# Mutating a minibinder against a Campylobacter flavodoxin family protein

The target is a flavodoxin family protein from Campylobacter sputorum.

Target sequence: MRNLVIYASKTGNTKKVAMAIANSLGYELISVDEIENLNGVNNIIFGFYIDKGDMSDNAKRVALMIKNRKIGLFMTLGASANSDHAKECFSKAKDEFIKNGCEIGGEFFCQGAIDPELIAWMRANLGDKITPQKEEGWKNAASHPDKEDLKNAVLAFMDFN

Starting binder sequence: GFANDLYYFLREEYFDIIKKYKLADELKEIADELEDKMEKGENVDKVEKKVFKFIDKVEKLAQ

Predicted complex (target, then binder):
Amino acid sequence: MRNLVIYASKTGNTKKVAMAIANSLGYELISVDEIENLNGVNNIIFGFYIDKGDMSDNAKRVALMIKNRKIGLFMTLGASANSDHAKECFSKAKDEFIKNGCEIGGEFFCQGAIDPELIAWMRANLGDKITPQKEEGWKNAASHPDKEDLKNAVLAFMDFN
Amino acid sequence: GFANDLYYFLREEYFDIIKKYKLADELKEIADELEDKMEKGENVDKVEKKVFKFIDKVEKLAQ
């Protein structure tokens, strides 16, 4: 019986969180791109990033295979984890699994690193609209997922077995 | 990437206005065009202007 952390990641943020969880639980780490079916799979913790408000197409493909079972869910996105948009995105994804008959046995989401080219672009083009709070937020985003995010991800799933 | 992160920045920054005036699909279309042109190595100036026009529109609606 295989226990999996399955992840979809484009820039490495979600993979970083997935690695921390998998290492903590002794689960096998596998990309959504390598999943053909869930035969012989026991526990699943599923991680995805948000692409313009929704999970990626390759994540959706695997999500459709996960039905009528307990699942752990985690998410990364470029927005603050405390923002209304981040909560909306996670709630939307969670609702889809619940509609498929899943029980959510653990959940976590955090901010991932923002593209440094975007930060430079915003400074160059939106600099006259920068407040100290925005500047602080951009600095914090550049360092995420950080050690505290990874610790909290591990804690969220430590009793998942 | 850059276009997805820009989408998030604007959704977070102007969340209430984008929701109230149902502008999320318009922003997604702009971000998708930007991403496509960047991936193909094409000039992004025209789509970048669409981004600035979108920002100007939401700021005016917020007044």

Every structure and outcome here is a computational prediction, not a measurement.

## Step 1: E12G+D32Q

Binder E12, in helix 1, rests against target S83, and D32, in helix 2, forms a salt bridge with target K52. Here E12G+D32Q keeps predicted binding about steady, so the starting design remains the baseline. G12 has no stable contact, while Q32 still lies against K52 without the charge pairing. Neither lost interaction seems essential.

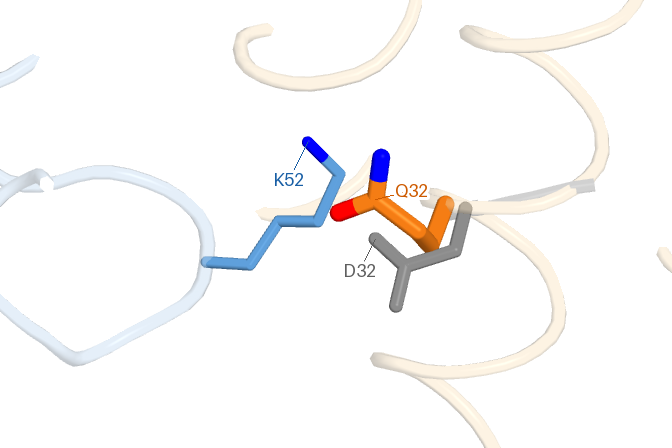
D32Q beside target K52, with the old side chain in gray, the new one in orange and the target in blue. Each close-up shows one of several predicted models, with close polar atoms joined by dashes; a bond that most other predictions lack is treated as absent in the text.

## Step 2: R11M

Binder R11, in helix 1, leans on target H85 and pairs with target E88. For R11M, the predicted result is near parity with the baseline, and the mutation is set aside. M11 keeps the H85 contact and loses the salt bridge, which appears dispensable. Elsewhere, binder E12 gains a hydrogen bond to the target's S80 backbone, and binder D16 comes close to the like-charged target D84.

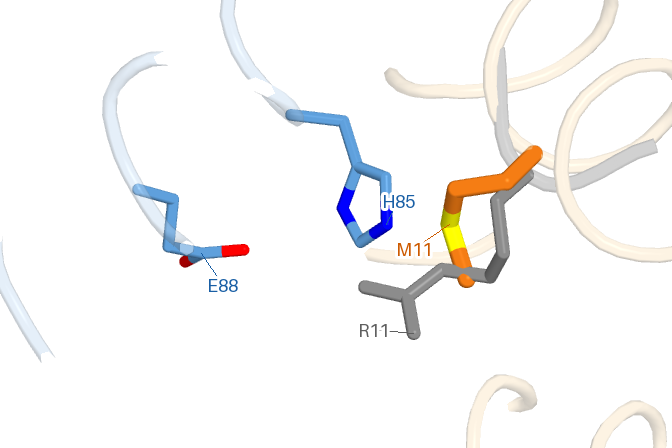
R11M with target H85 and E88.

## Step 3: D5H+E35S

Binder D5, in helix 1, touches target I114 and hydrogen-bonds to the backbone of target D115, despite their shared charge. Binder E35, in helix 2, bridges to target K10 and K52, near target D51. With D5H+E35S, modelled affinity falls, and the baseline stays. The variant cannot be placed reliably on the target. Losing either the hydrogen bond or the salt bridges could be responsible.

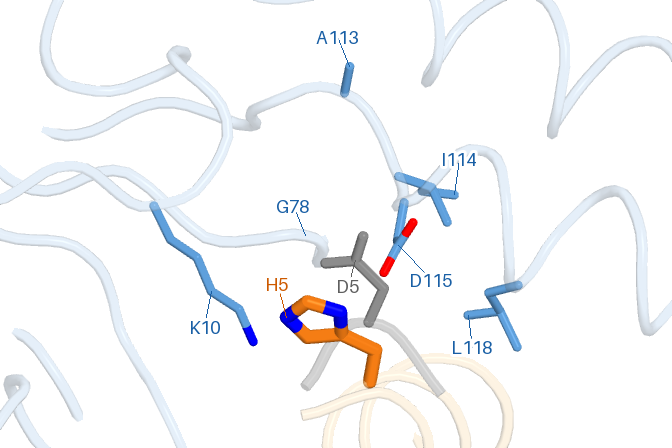
D5H among target residues including I114, D115 and L118.

## Step 4: A31M+E48F

Binder A31, in helix 2, touches target K52, while E48, in helix 3, lies against target W121 and hydrogen-bonds to it. The predicted binding call for A31M+E48F is an improvement, and this becomes the baseline. M31 and F48 keep the same partners. Binder L6 now also reaches W121, and binder D5 no longer sits close to the charge of target D115. A phenyl ring plausibly suits the tryptophan better than a carboxylate does, though methionine may also help by covering more of the lysine.

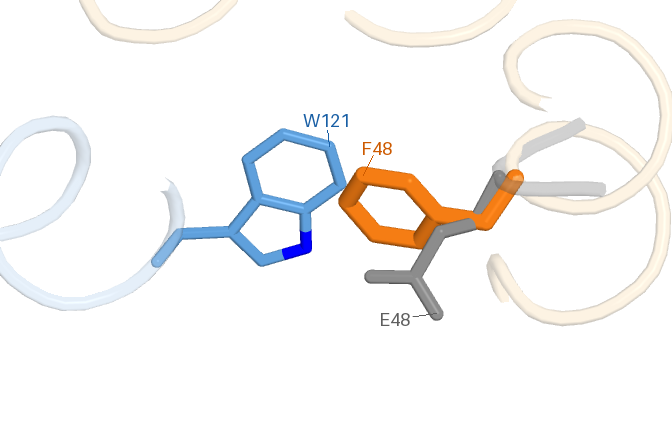
E48F beside target W121.

## Step 5: L6F

Binder L6, in helix 1, sits against target L118 and W121. Introduced into the binder, L6F roughly conserves computed affinity and is not carried forward. F6 meets the same residues, while binder F9 loses target L126 and binder F52 loses target N125. Any benefit from the larger side chain may be offset by those losses.

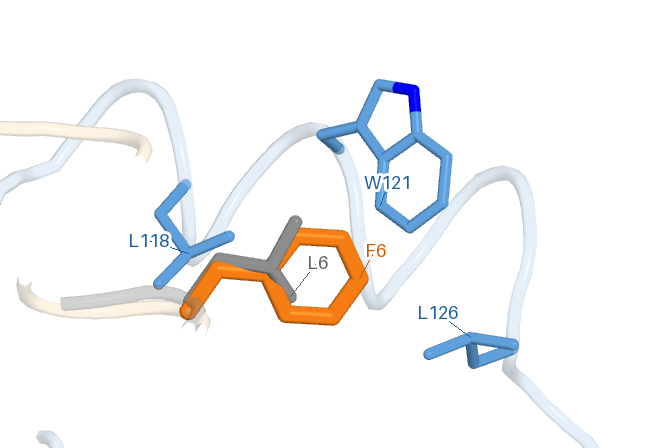
L6F with target L118, W121 and L126.

## Step 6: R11W+E13K

In helix 1, binder R11 contacts target H85 and E88, and binder E13 forms a salt bridge with target K134. Compared with the baseline, R11W+E13K is predicted to bind far worse and is dropped. No dependable binding arrangement emerges. Step 2 suggests that the E88 bridge can be spared, so likelier causes are the bulk of tryptophan, a new positive charge facing K134, or both.

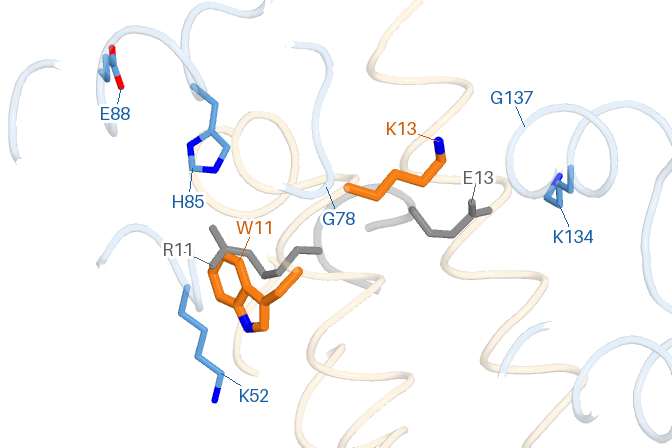
R11W+E13K with target residues including H85, E88 and K134.

## Step 7: Y7G+R11F

Binder Y7 lies against target K52, one turn of helix 1 from R11 and its target partners H85 and E88. Here Y7G+R11F sharply lowers predicted binding, and the baseline stands. The variant's position on the target is uncertain. Glycine removes an aromatic surface and tends to loosen a helix, and a rigid ring may fit poorly at position 11, but these effects cannot be separated.

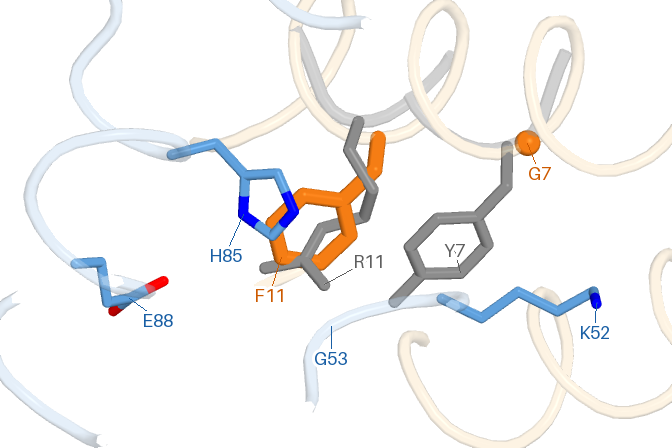
Y7G+R11F laid onto the baseline's pose, with target K52, G53, H85 and E88.

## Step 8: F2W+D5E

At the start of helix 1, binder F2 nestles against target E117, L118 and W121, and its backbone hydrogen-bonds to target D115. Binder D5 contacts target I114 and the D115 backbone. For F2W+D5E, the result is a large loss in predicted binding, and neither mutation is kept. The new contacts cannot be read with confidence. Both mutations preserve chemical character while adding size, which suggests a tight fit at one or both positions.

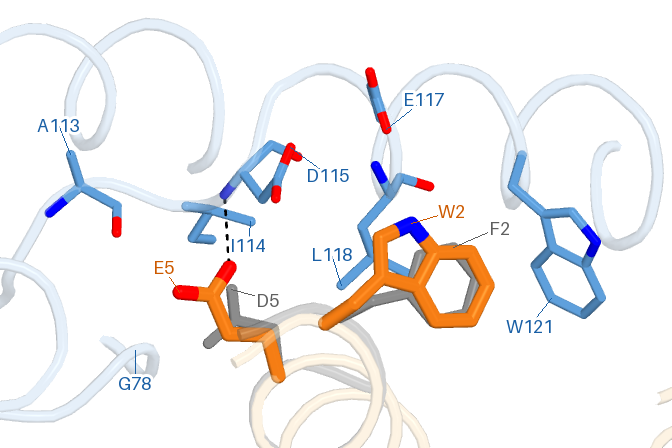
F2W+D5E with target residues including I114, D115, E117, L118 and W121.

## Step 9: R11H+E35S

Binder R11 engages target H85 and E88, and binder E35 pairs with target K10 and K52. When the binder is modified through R11H+E35S, its expected affinity falls, so the baseline is retained. Neither new side chain holds a steady contact. Binder E39 picks up a salt bridge to K10, and binder F9 loses target L126. Both variants containing E35S fare worse, which hints that its salt bridges matter, although it is never tested alone.

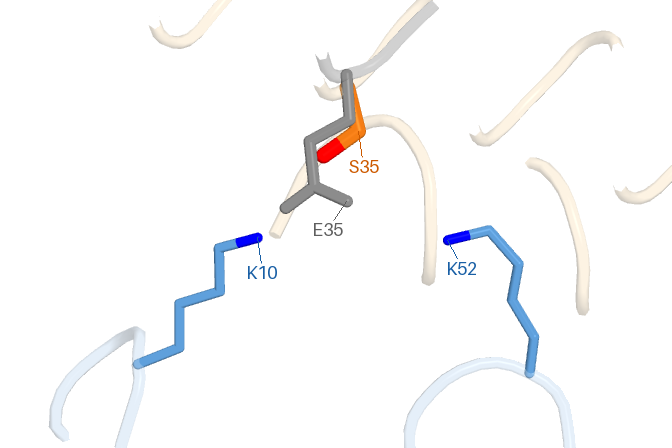
E35S with target K10 and K52.

## Step 10: G1Y+F2K

Binder G1, at the N-terminus, only grazes target T11 and D115, whereas binder F2 contacts target D115, E117, L118 and W121. The predicted call for G1Y+F2K is greatly weakened binding, and the pair is discarded. The complex has no well-defined geometry. Lysine is probably a poor substitute for a ring against leucine and tryptophan, though the added tyrosine could also interfere.

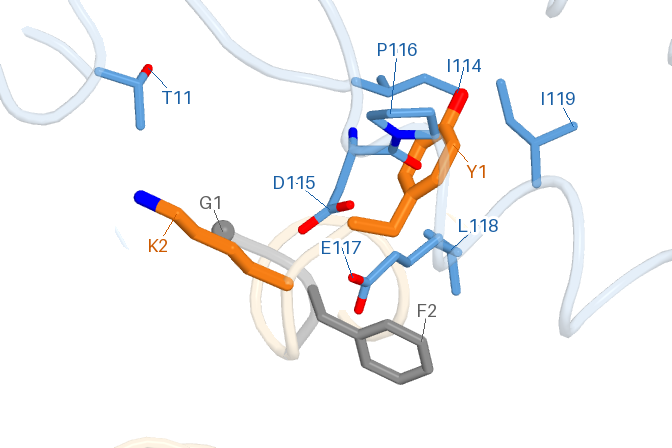
G1Y+F2K laid onto the baseline's pose, with target residues including T11, D115, E117 and L118.

## Step 11: F48M

Binder F48, added to helix 3 in step 4, rests on target W121. Introducing F48M compromises modelled affinity, so phenylalanine stays. M48 still touches W121, so the contacts alone do not explain the loss. A flat aromatic ring probably fits the indole better than a flexible chain does, which would mean that hydrophobicity alone is not enough here.

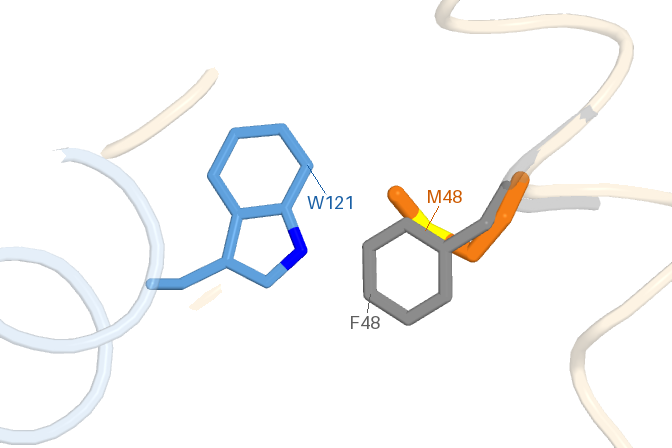
F48M beside target W121.

## Step 12: Y7E+F15R

Binder Y7 touches target K52, and F15, further along helix 1, covers target D84, H85 and E88. Against the baseline, the predicted binding of Y7E+F15R is far worse, and the variant is dropped. It finds no trustworthy placement. Both new charges look complementary to nearby target residues, but they apparently cannot replace the packing of one or both rings.

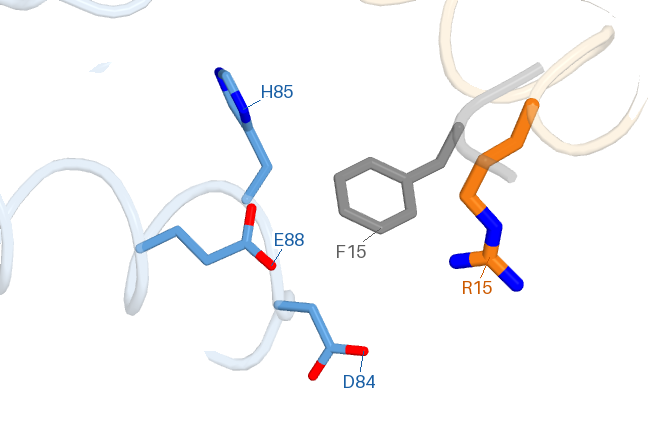
F15R with target D84, H85 and E88.

## Step 13: L6F+R11M

Binder L6 contacts target L118 and W121, and binder R11 contacts target H85 and E88. Here L6F+R11M raises predicted binding and becomes the baseline, although each mutation was about neutral alone. F6 keeps both partners, and M11 keeps H85 without the E88 bridge. As in step 5, binder F9 and F52 lose target L126 and N125, respectively, and binder D5 nears the charge of target D115. These contacts do not explain the gain. Small benefits may add up, or R11M may behave differently with A31M+E48F in place.

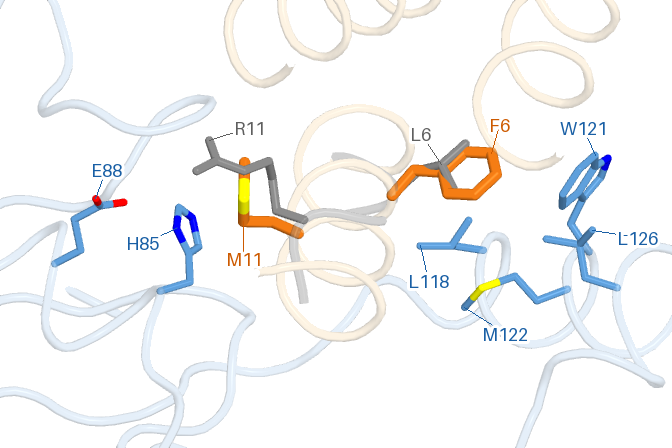
L6F+R11M with target residues including H85, E88, L118 and W121.

## Step 14: Y8D

Binder Y8, in helix 1, reaches among target I50, L77, G78 and A79 and hydrogen-bonds to the I50 backbone. For Y8D, the result is a large gain in predicted binding, making it the new baseline. D8 sits against target G78 and H85, hydrogen-bonding to the G78 backbone and to H85. Binder Y7 now touches H85 too. The short carboxylate seems well placed for these polar groups, and removing the ring may let the helix settle more comfortably.

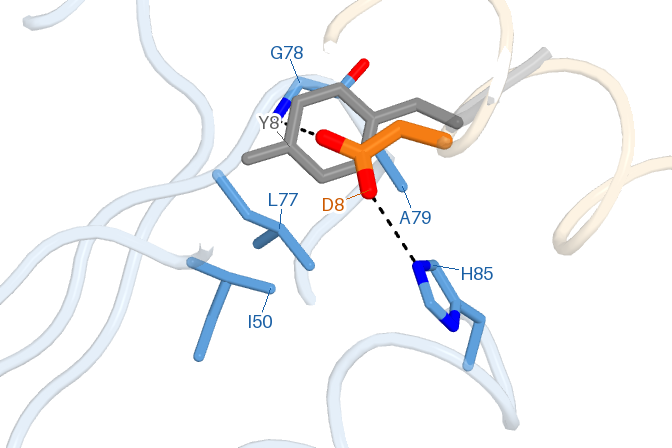
Y8D with target I50, L77, G78, A79 and H85.

## Step 15: E13M

Binder E13, in helix 1, still pairs with target K134. With E13M, expected affinity holds about steady, and the baseline keeps glutamate. M13 only brushes target K129, which binder I55 and E59 now lie against. The K134 bridge appears optional, so its loss alone is unlikely to explain step 6.

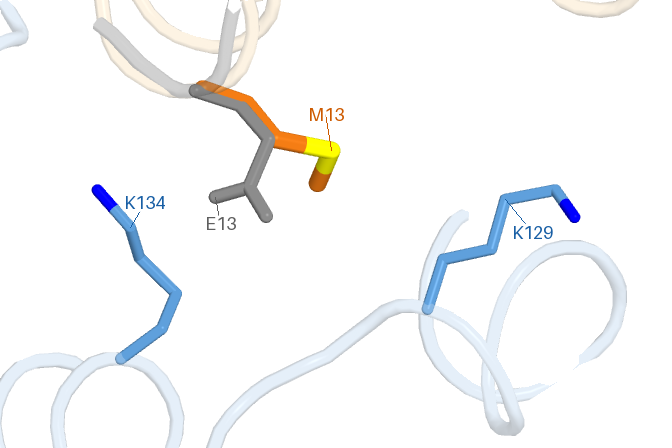
E13M with target K129 and K134.

## Step 16: D8E+E59F

Binder D8 hydrogen-bonds to target G78 and H85, and binder E59, in helix 3, forms a salt bridge with target K129. The predicted call for D8E+E59F is much weaker binding, and the baseline stands. E8 keeps the H85 bond but loses the one to the G78 backbone, while F59 touches K129 without charge pairing. Binder Y7 loses target G53 and H85, and binder K19 no longer packs against target E88. The longer acid may displace helix 1, though the lost K129 bridge could also contribute.

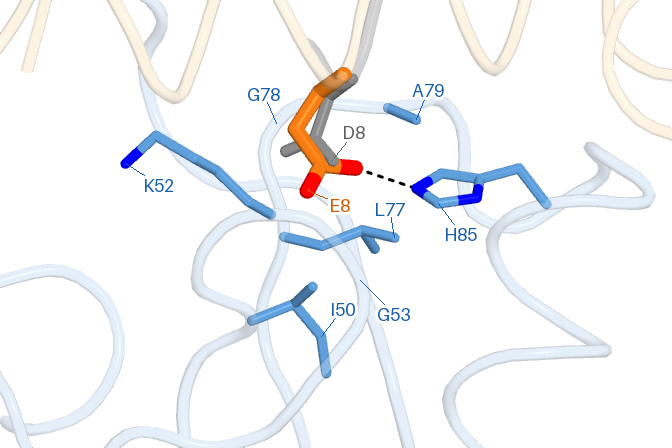
D8E among target residues including G53, G78 and H85.

## What the predictions favor

The best design is the baseline from step 14. It carries L6F+Y8D+R11M+A31M+E48F and is predicted to bind far better than the starting design, with a confidently modelled interface.

Final binder sequence: GFANDFYDFLMEEYFDIIKKYKLADELKEIMDELEDKMEKGENVDKVFKKVFKFIDKVEKLAQ

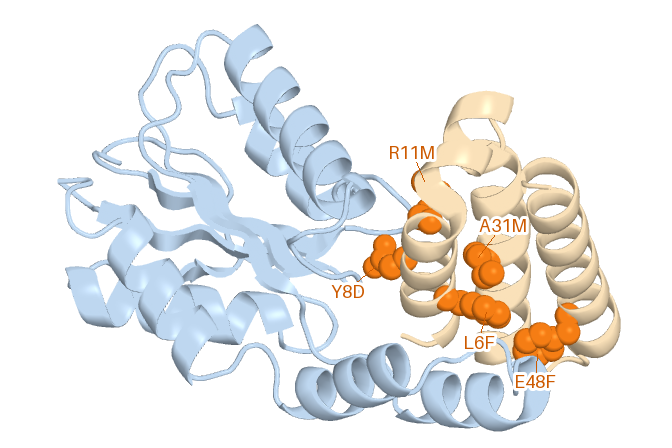
The final complex, with the target in pale blue, the binder in pale orange and the side chains that differ from the start as orange spheres.

Binder helix 1 carries most of the interface. The clearest predicted preference is for aspartate at position 8, where it hydrogen-bonds to the target's G78 backbone and H85. Around target L118 and W121, the predictions favor aromatic binder residues: F48 outperforms methionine, F2 is worth preserving, and F6 helps when paired with a flexible methionine at position 11. Evidence from paired mutations also supports keeping binder D5 at the target's D115 backbone, the binder's Y7 and F15 rings near target H85, binder M31 against target K52, and binder E35 at target K10 and K52. The salt bridges made by binder residues 11, 13 and 32 each look expendable.

The predictions disfavor binders that enlarge positions 2 and 5, replace the rings at 2, 7 or 15 with charges, put glycine at 7 or a ring at 11, reverse the charge at 13, shorten E35 to serine, or combine a longer acid at 8 with phenylalanine at 59. All of these warnings come from double mutations, so the cost of each individual change remains uncertain.